Engineer: The target is an antibiotic biosynthesis monooxygenase from Actinomycetota, or possibly one domain of it. The site spans helices, strands and a loop at its N-terminus.

Target sequence: MVPVVNLQLRKHNKSTSKRKGVVMILEIASVEIQSDKHAEFEVAIKRAVDTILVKAKGFISFELQHGIEKADRITLLIRWETLDDHMVAFRQSDQYTKWREIIEPYFASTPQVDHWNQIFTA

Starting minibinder, 70 residues in three helices: MNFTENEEEMLETFYRSVKKVAEKEGIKDLEEAVEKVFEDWKEHMGEENLEKLKRYKEYVKLVVKEEQQQ

Predicted complex (target, then binder):
Amino acid sequence: MVPVVNLQLRKHNKSTSKRKGVVMILEIASVEIQSDKHAEFEVAIKRAVDTILVKAKGFISFELQHGIEKADRITLLIRWETLDDHMVAFRQSDQYTKWREIIEPYFASTPQVDHWNQIFTA
Amino acid sequence: MNFTENEEEMLETFYRSVKKVAEKEGIKDLEEAVEKVFEDWKEHMGEENLEKLKRYKEYVKLVVKEEQQQ
């Protein structure tokens, strides 16, 4: 049976979330940091995580990764209970505004954001 | 026309973002809210996702347009 998406975004909005098949969502956000600001950024984002992000609804975990091939590139790996917890609840919140104000001054590029469903781990 | 399961989840999230932005900012024309969410997502999801984001935008515009023509 083929699902028909065009029928009911509105009618399915309240009850059709596929929570049963999804344990968590991984957000991967990549951005370049100004070359002389990495140490300062790391202090700032650690504080932003500890005071803002960990309190967000549906937040599960945070990792900060430093690029090997491109030394100015960093990647945030953030696990959320649902996609909506990140993209709706957090991104449309006042906490997100404060989060952005803390970390954006260090950016040398626009963050690129993707979301992933885990297939398996080994 | 056909969306994968993951794309359906993104469409639903896009739609819910439109509704929340419209509510929070007092936007009466939901098509305006659709454009605002599209520009926000476009800025952060990169050019490789642009065609997909355009598909989400156009689909949700039809949905909200129908909702408002009641």

Analyst: All the structures and binding effects we discuss are computed predictions, and none is measured.

Engineer: What does T13→M/M45→L do, in binder helices 1 and 2?

Analyst: It scores far below the start, with no reliable placement on the target. Binder T13 originally rests against target L83 and M87 and hydrogen-bonds to D84, while binder M45 makes only glancing contacts. Methionine lacks threonine's hydroxyl, a plausible cost, but either edit could be responsible.

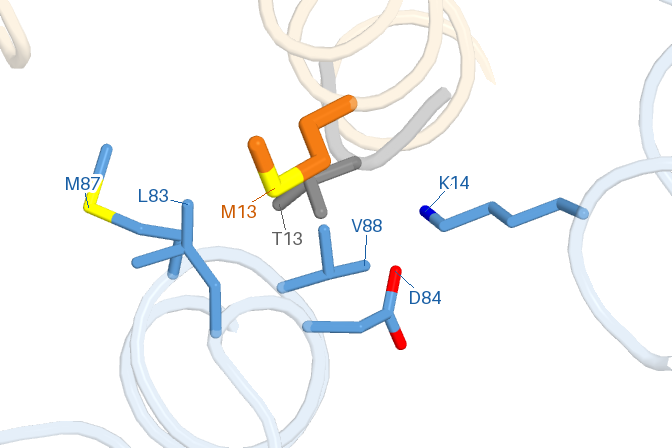
T13→M near target L83, D84 and M87, with the old side chain gray, the new one orange and target residues blue. Each close-up shows one of several predicted models, with close polar atoms joined by dashes; a bond that most other predictions lack is treated as absent in the text.

Engineer: And N6→P/H44→A, in the same helices?

Analyst: This also scores far below the start, and its pose is uncertain. Binder N6 only grazes target N117, whereas binder H44 lies against target P111 and pairs its backbone with V113. Proline may disturb helix 1, and alanine removes the ring available for packing.

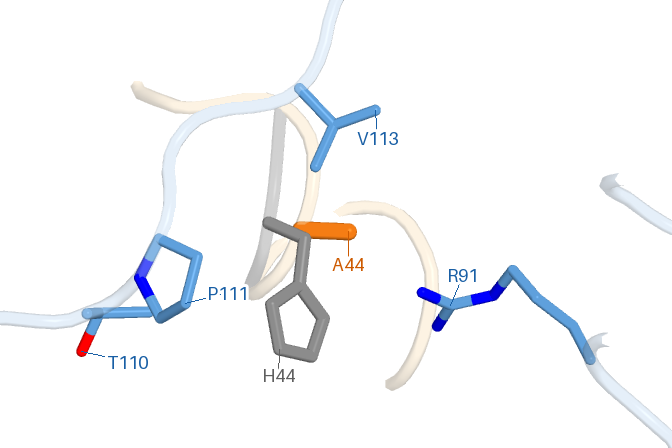
H44→A, laid onto the earlier design's pose, near target P111 and V113.

Engineer: What about H44→Y/V63→Y, in helices 2 and 3?

Analyst: That scores above the start, so both edits carry forward. Binder Y44 trades histidine's contacts for packing against target H86, M87, R91 and V113, plus a hydrogen bond to H86. Binder Y63 brushes target V5, where valine had no lasting contact, and binder G46 loses its backbone bond to target Q112. A larger ring with a polar tip seems suited to the mixed surface around position 44, though the gain belongs to the pair.

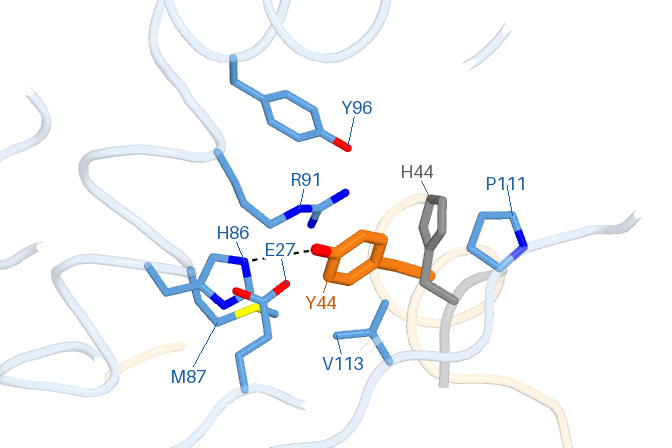
H44→Y among target E27, H86, M87, R91 and V113.

Engineer: How does W41→M/L62→W fare, also in helices 2 and 3?

Analyst: It scores far below the best design so far, and no dependable pose emerges. Binder W41 had covered target M87, and binder L62 had just reached target V2. Losing a broad aromatic face could hurt, as could adding bulk at 62.

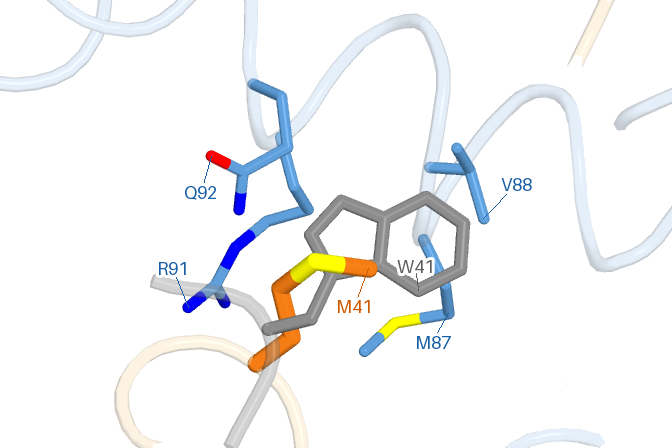
W41→M near target M87, V88, R91 and Q92.

Engineer: And K20→R/Y63→L, in helices 1 and 3?

Analyst: The design scores about level, and neither edit is kept. Arginine, long and positive like lysine, preserves the packing against target V88 and Q92. Leucine swaps a faint contact with target V5 for faint ones with L7 and Q8.

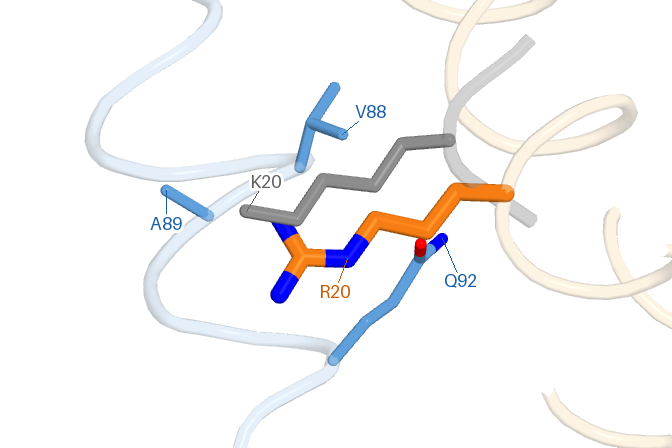
K20→R beside target V88, A89 and Q92.

Engineer: What happens with E67→Q, near the binder's C-terminus?

Analyst: It scores far below the best design so far and cannot be placed with confidence. Binder E67 has no persistent target contact at this stage, so the contacts don't explain the drop.

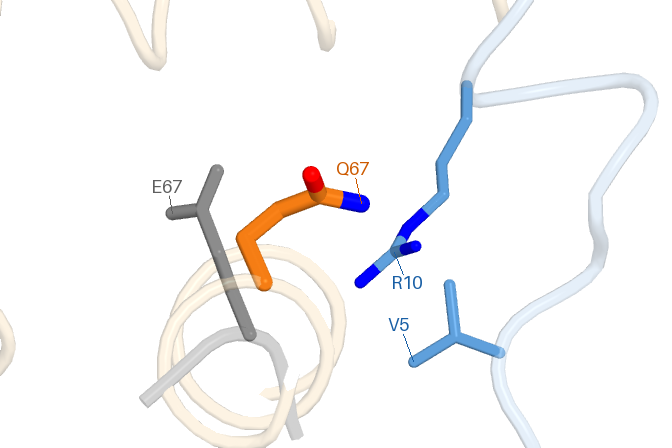
E67→Q, laid onto the earlier design's pose, with target V5 and R10.

Engineer: And E48→S, in helix 3?

Analyst: This scores above the best design so far and takes its place. Glutamate sat near target D114, another negative charge. Serine presumably relieves that repulsion, and it hydrogen-bonds to target Q112. Packing also appears elsewhere: binder M10, R16 and M45 meet target H115, D84 and M87, respectively.

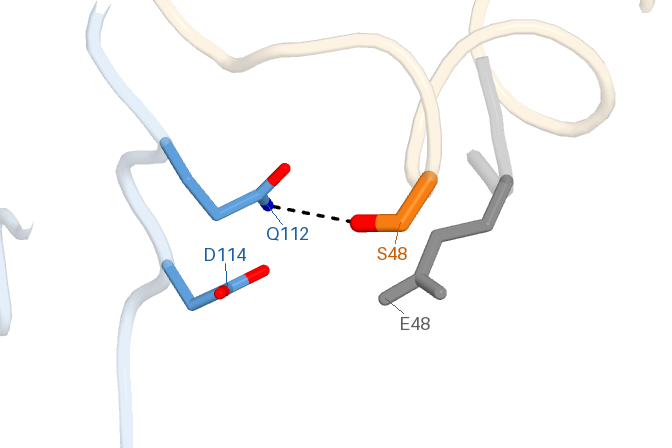
E48→S beside target Q112 and D114.

Engineer: With Y44, S48 and Y63 in the binder, what does M10→H/D40→L do?

Analyst: It scores far below that design. In helix 1, methionine's packing against target L83 and H115 dwindles to a light touch on L83. In helix 2, leucine cannot keep aspartate's salt bridge to target R91. Binder Y44 also loses a hydrogen bond it had acquired to target E27. Any of these losses may contribute.

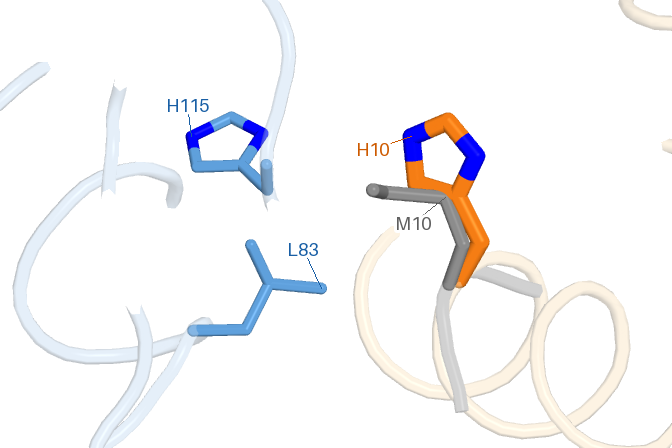
M10→H beside target L83 and H115.

Engineer: How about Y44→F/Y59→T, in helices 2 and 3?

Analyst: The pair scores far below the best design so far. Phenylalanine still meets target M87, R91 and V113, but has no hydroxyl for E27 and H86. Threonine gives up binder Y59's packing along target P3, V4 and V5 and its bonds to that loop's backbone. Separate patches suffer together, so the blame can't be divided.

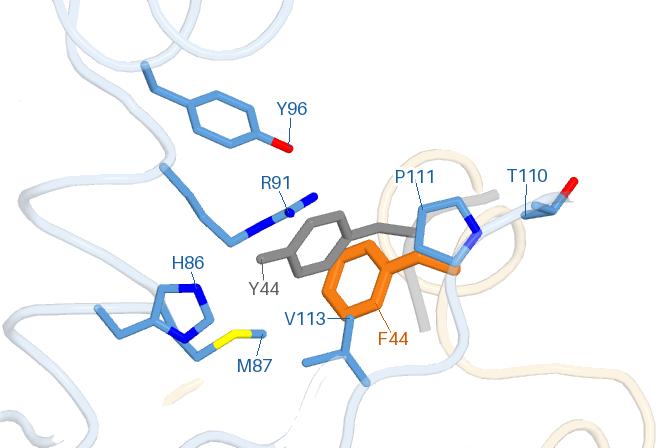
Y44→F among target H86, M87, R91 and V113.

Engineer: And M1→Q, at the binder's N-terminus?

Analyst: It scores about the same and isn't kept. Neither residue holds a target contact. Binder Y59 loses its bond to the backbone of target V4, apparently at little cost.

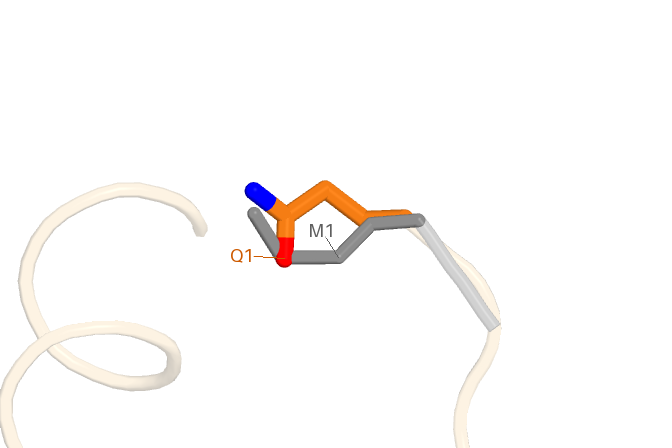
M1→Q, with no target residue close enough to draw.

Engineer: What comes of V21→E/Y63→M, in helices 1 and 3?

Analyst: That scores below the best design so far. Glutamate hydrogen-bonds to target Q92, which valine only skimmed. However, binder Y63 by now lies against target P3 and L7 and bonds to L7's backbone, while methionine merely grazes target N6 and R10. The pose shifts too, with helix 1 gaining contacts at target M87 and Q92 and losing others at L7, R10 and H115.

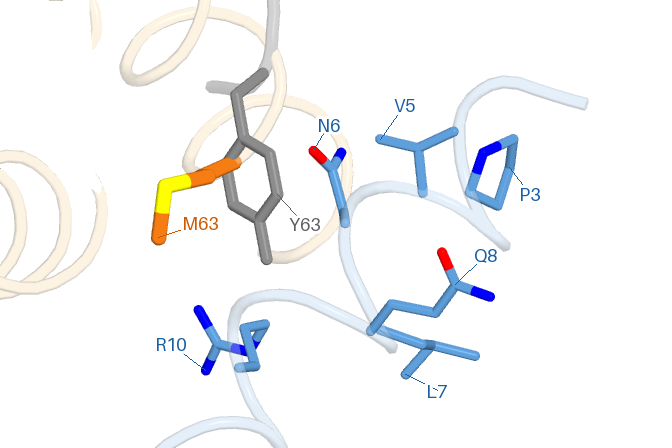
Y63→M near target P3, N6, L7 and R10.

Engineer: And M10→H/S17→Y, both in helix 1?

Analyst: It scores far below the best design so far. Where serine made little contact, tyrosine reaches across target M87, V88, R91 and Q92 and adds hydrogen bonds. But histidine keeps only target L83, and binder E9, T13 and K20 lose packing against target L83, M87 and V88, respectively. The ring may displace its neighbours, although M10→H also appeared in an earlier large drop.

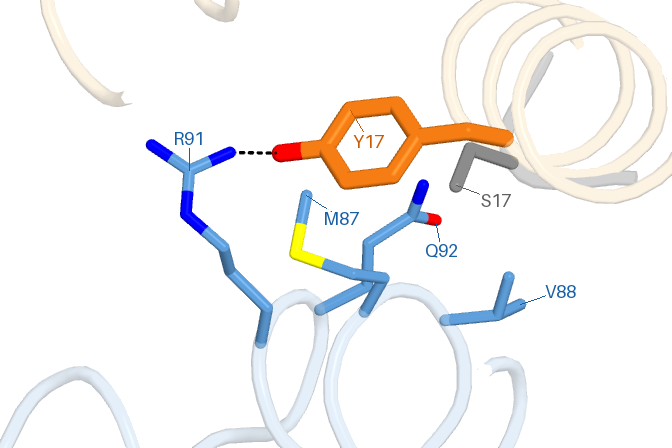
S17→Y against target M87, V88, R91 and Q92.

Engineer: What about E43→Q/E66→N, in helices 2 and 3?

Analyst: This scores far below the best design so far. Binder position 43 stays at the fringe of target P111, and position 66 loses a slight touch on target M1, which hardly explains so large a fall. The effect may be indirect, since binder M10 leaves target H115, and binder M45 loses its hold on target M87 and Q112.

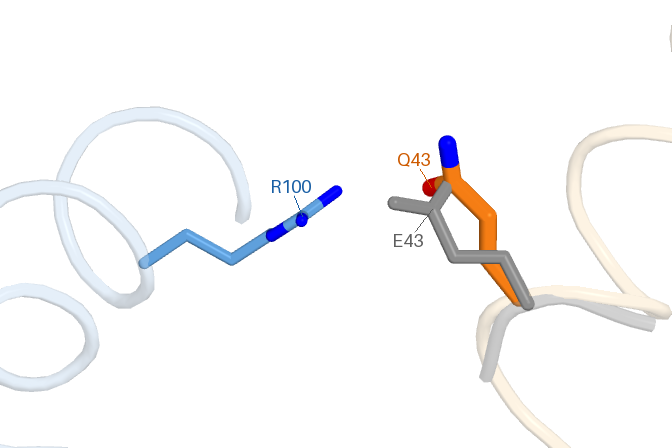
E43→Q near target R100.

Engineer: How does Y44→N do alone?

Analyst: It scores far below the best design so far. Asparagine hydrogen-bonds to target R91 and the backbone of P111, and still contacts V113. Gone are the bonds to target E27 and H86 and the packing against H86, M87 and R91. This edit isolates position 44, and suggests that new polar contacts cannot replace tyrosine's reach and ring.

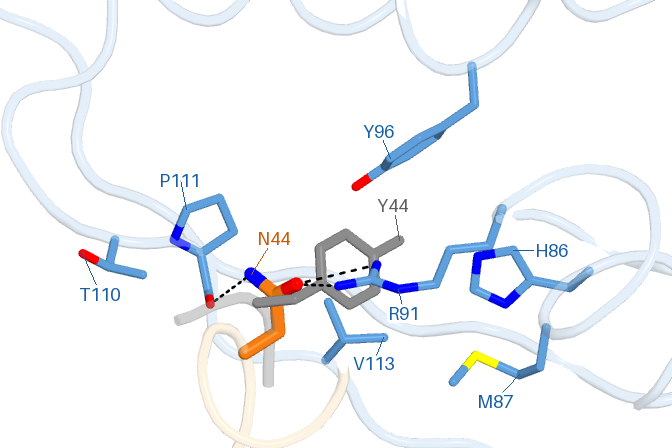
Y44→N among target H86, M87, R91, P111 and V113.

Engineer: And Y15→D/L62→A, in helices 1 and 3?

Analyst: The result scores below the best design so far. Binder Y15 leans on target L7 and Q8 and hydrogen-bonds to Q8, whereas the short, charged aspartate holds neither. Position 62 is marginal before and after, so losing the ring is the likelier cause, though it isn't isolated.

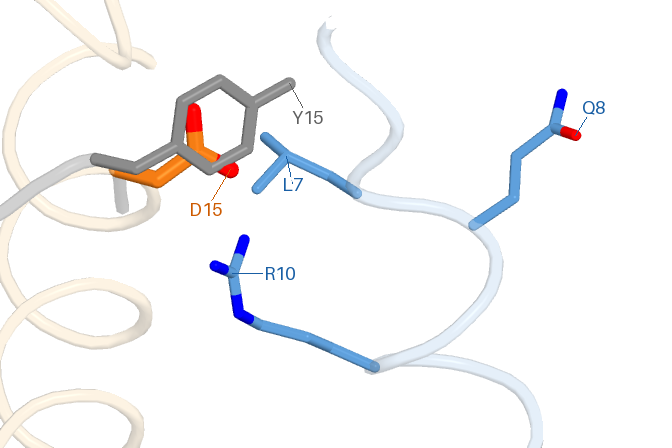
Y15→D near target L7, Q8 and R10.

Engineer: What does E12→Y do in helix 1?

Analyst: It scores below the best design so far. Glutamate lies against target L7 and R10, and tyrosine retains only L7. A flexible acid may suit the nearby arginine better. Binder M45 also comes away from target M87.

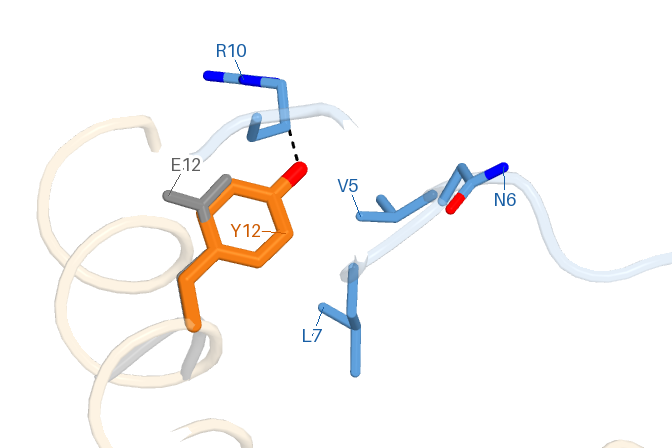
E12→Y near target V5, N6, L7 and R10.

Engineer: And E67→S, in helix 3?

Analyst: It scores on a par with the best design so far and isn't adopted. Binder E67 now hydrogen-bonds to target Q8; serine drops that bond, while binder Y59 gains contact with target L7. Loss of charge alone therefore seems a poor explanation for the earlier glutamine result.

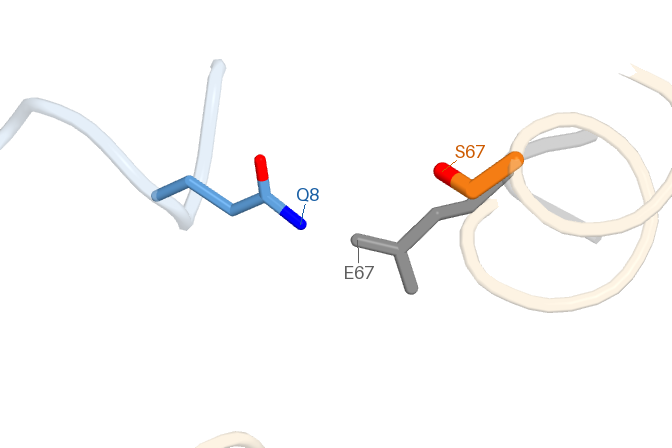
E67→S near target Q8.

Engineer: What about E9→G/Y59→L, in helices 1 and 3?

Analyst: The pair scores about even, so the best design so far stands. Glycine gives up a salt bridge to target K18 and packing against L83. Leucine keeps only tyrosine's packing on target V5, and binder Y44 gains a backbone bond to target V113. A hydrophobic contact at 59, which threonine lacked, may be enough, but both substitutions came with other edits.

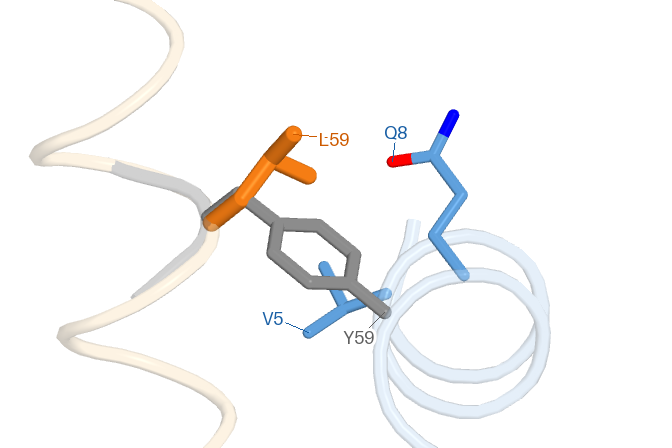
Y59→L, with the old binder laid onto the new pose, near target V5 and Q8.

Engineer: Which design is best overall?

Analyst: The one carrying H44→Y/E48→S/V63→Y. It scores far above the start, with a confidently predicted interface.

Final sequence: MNFTENEEEMLETFYRSVKKVAEKEGIKDLEEAVEKVFEDWKEYMGESNLEKLKRYKEYVKLYVKEEQQQ

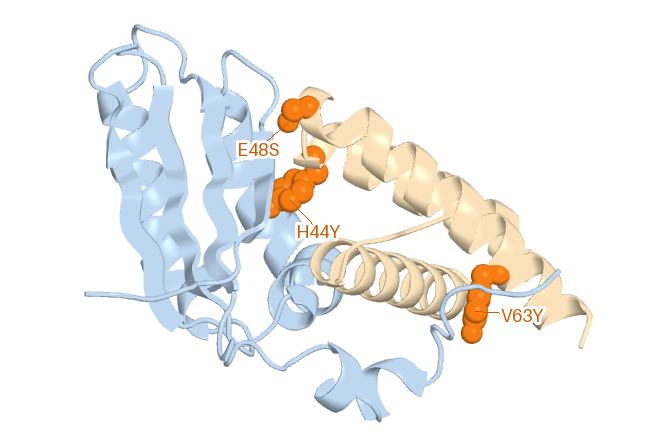
The whole final complex, with the target pale blue, the binder pale orange and side chains that differ from the start as orange spheres.

Engineer: So what does this target want from a binder?

Analyst: The predictions most clearly favor tyrosine at binder position 44, its ring against target H86, M87, R91 and V113 and its hydroxyl reaching E27 and H86. At binder position 48 they favor a small, neutral hydrogen-bonding residue over an acid beside target D114. At 12 they prefer glutamate to tyrosine, next to target L7 and R10.

Paired edits give less direct support for keeping binder M10, T13 and W41 over the hydrophobic patch at target L83 and M87, and binder D40 opposite target R91. The target's N-terminal loop appears to suit aromatic or hydrophobic side chains at binder positions 15, 59 and 63.

The predictions argue against shrinking position 44 and, more tentatively, against a bulky residue at 17 or an acid at 15. They also urge caution around binder positions 43, 66 and 67, where designs with mild-looking edits fall sharply. Added hydrogen bonds do not improve predicted binding in the designs that sacrifice established packing to make them.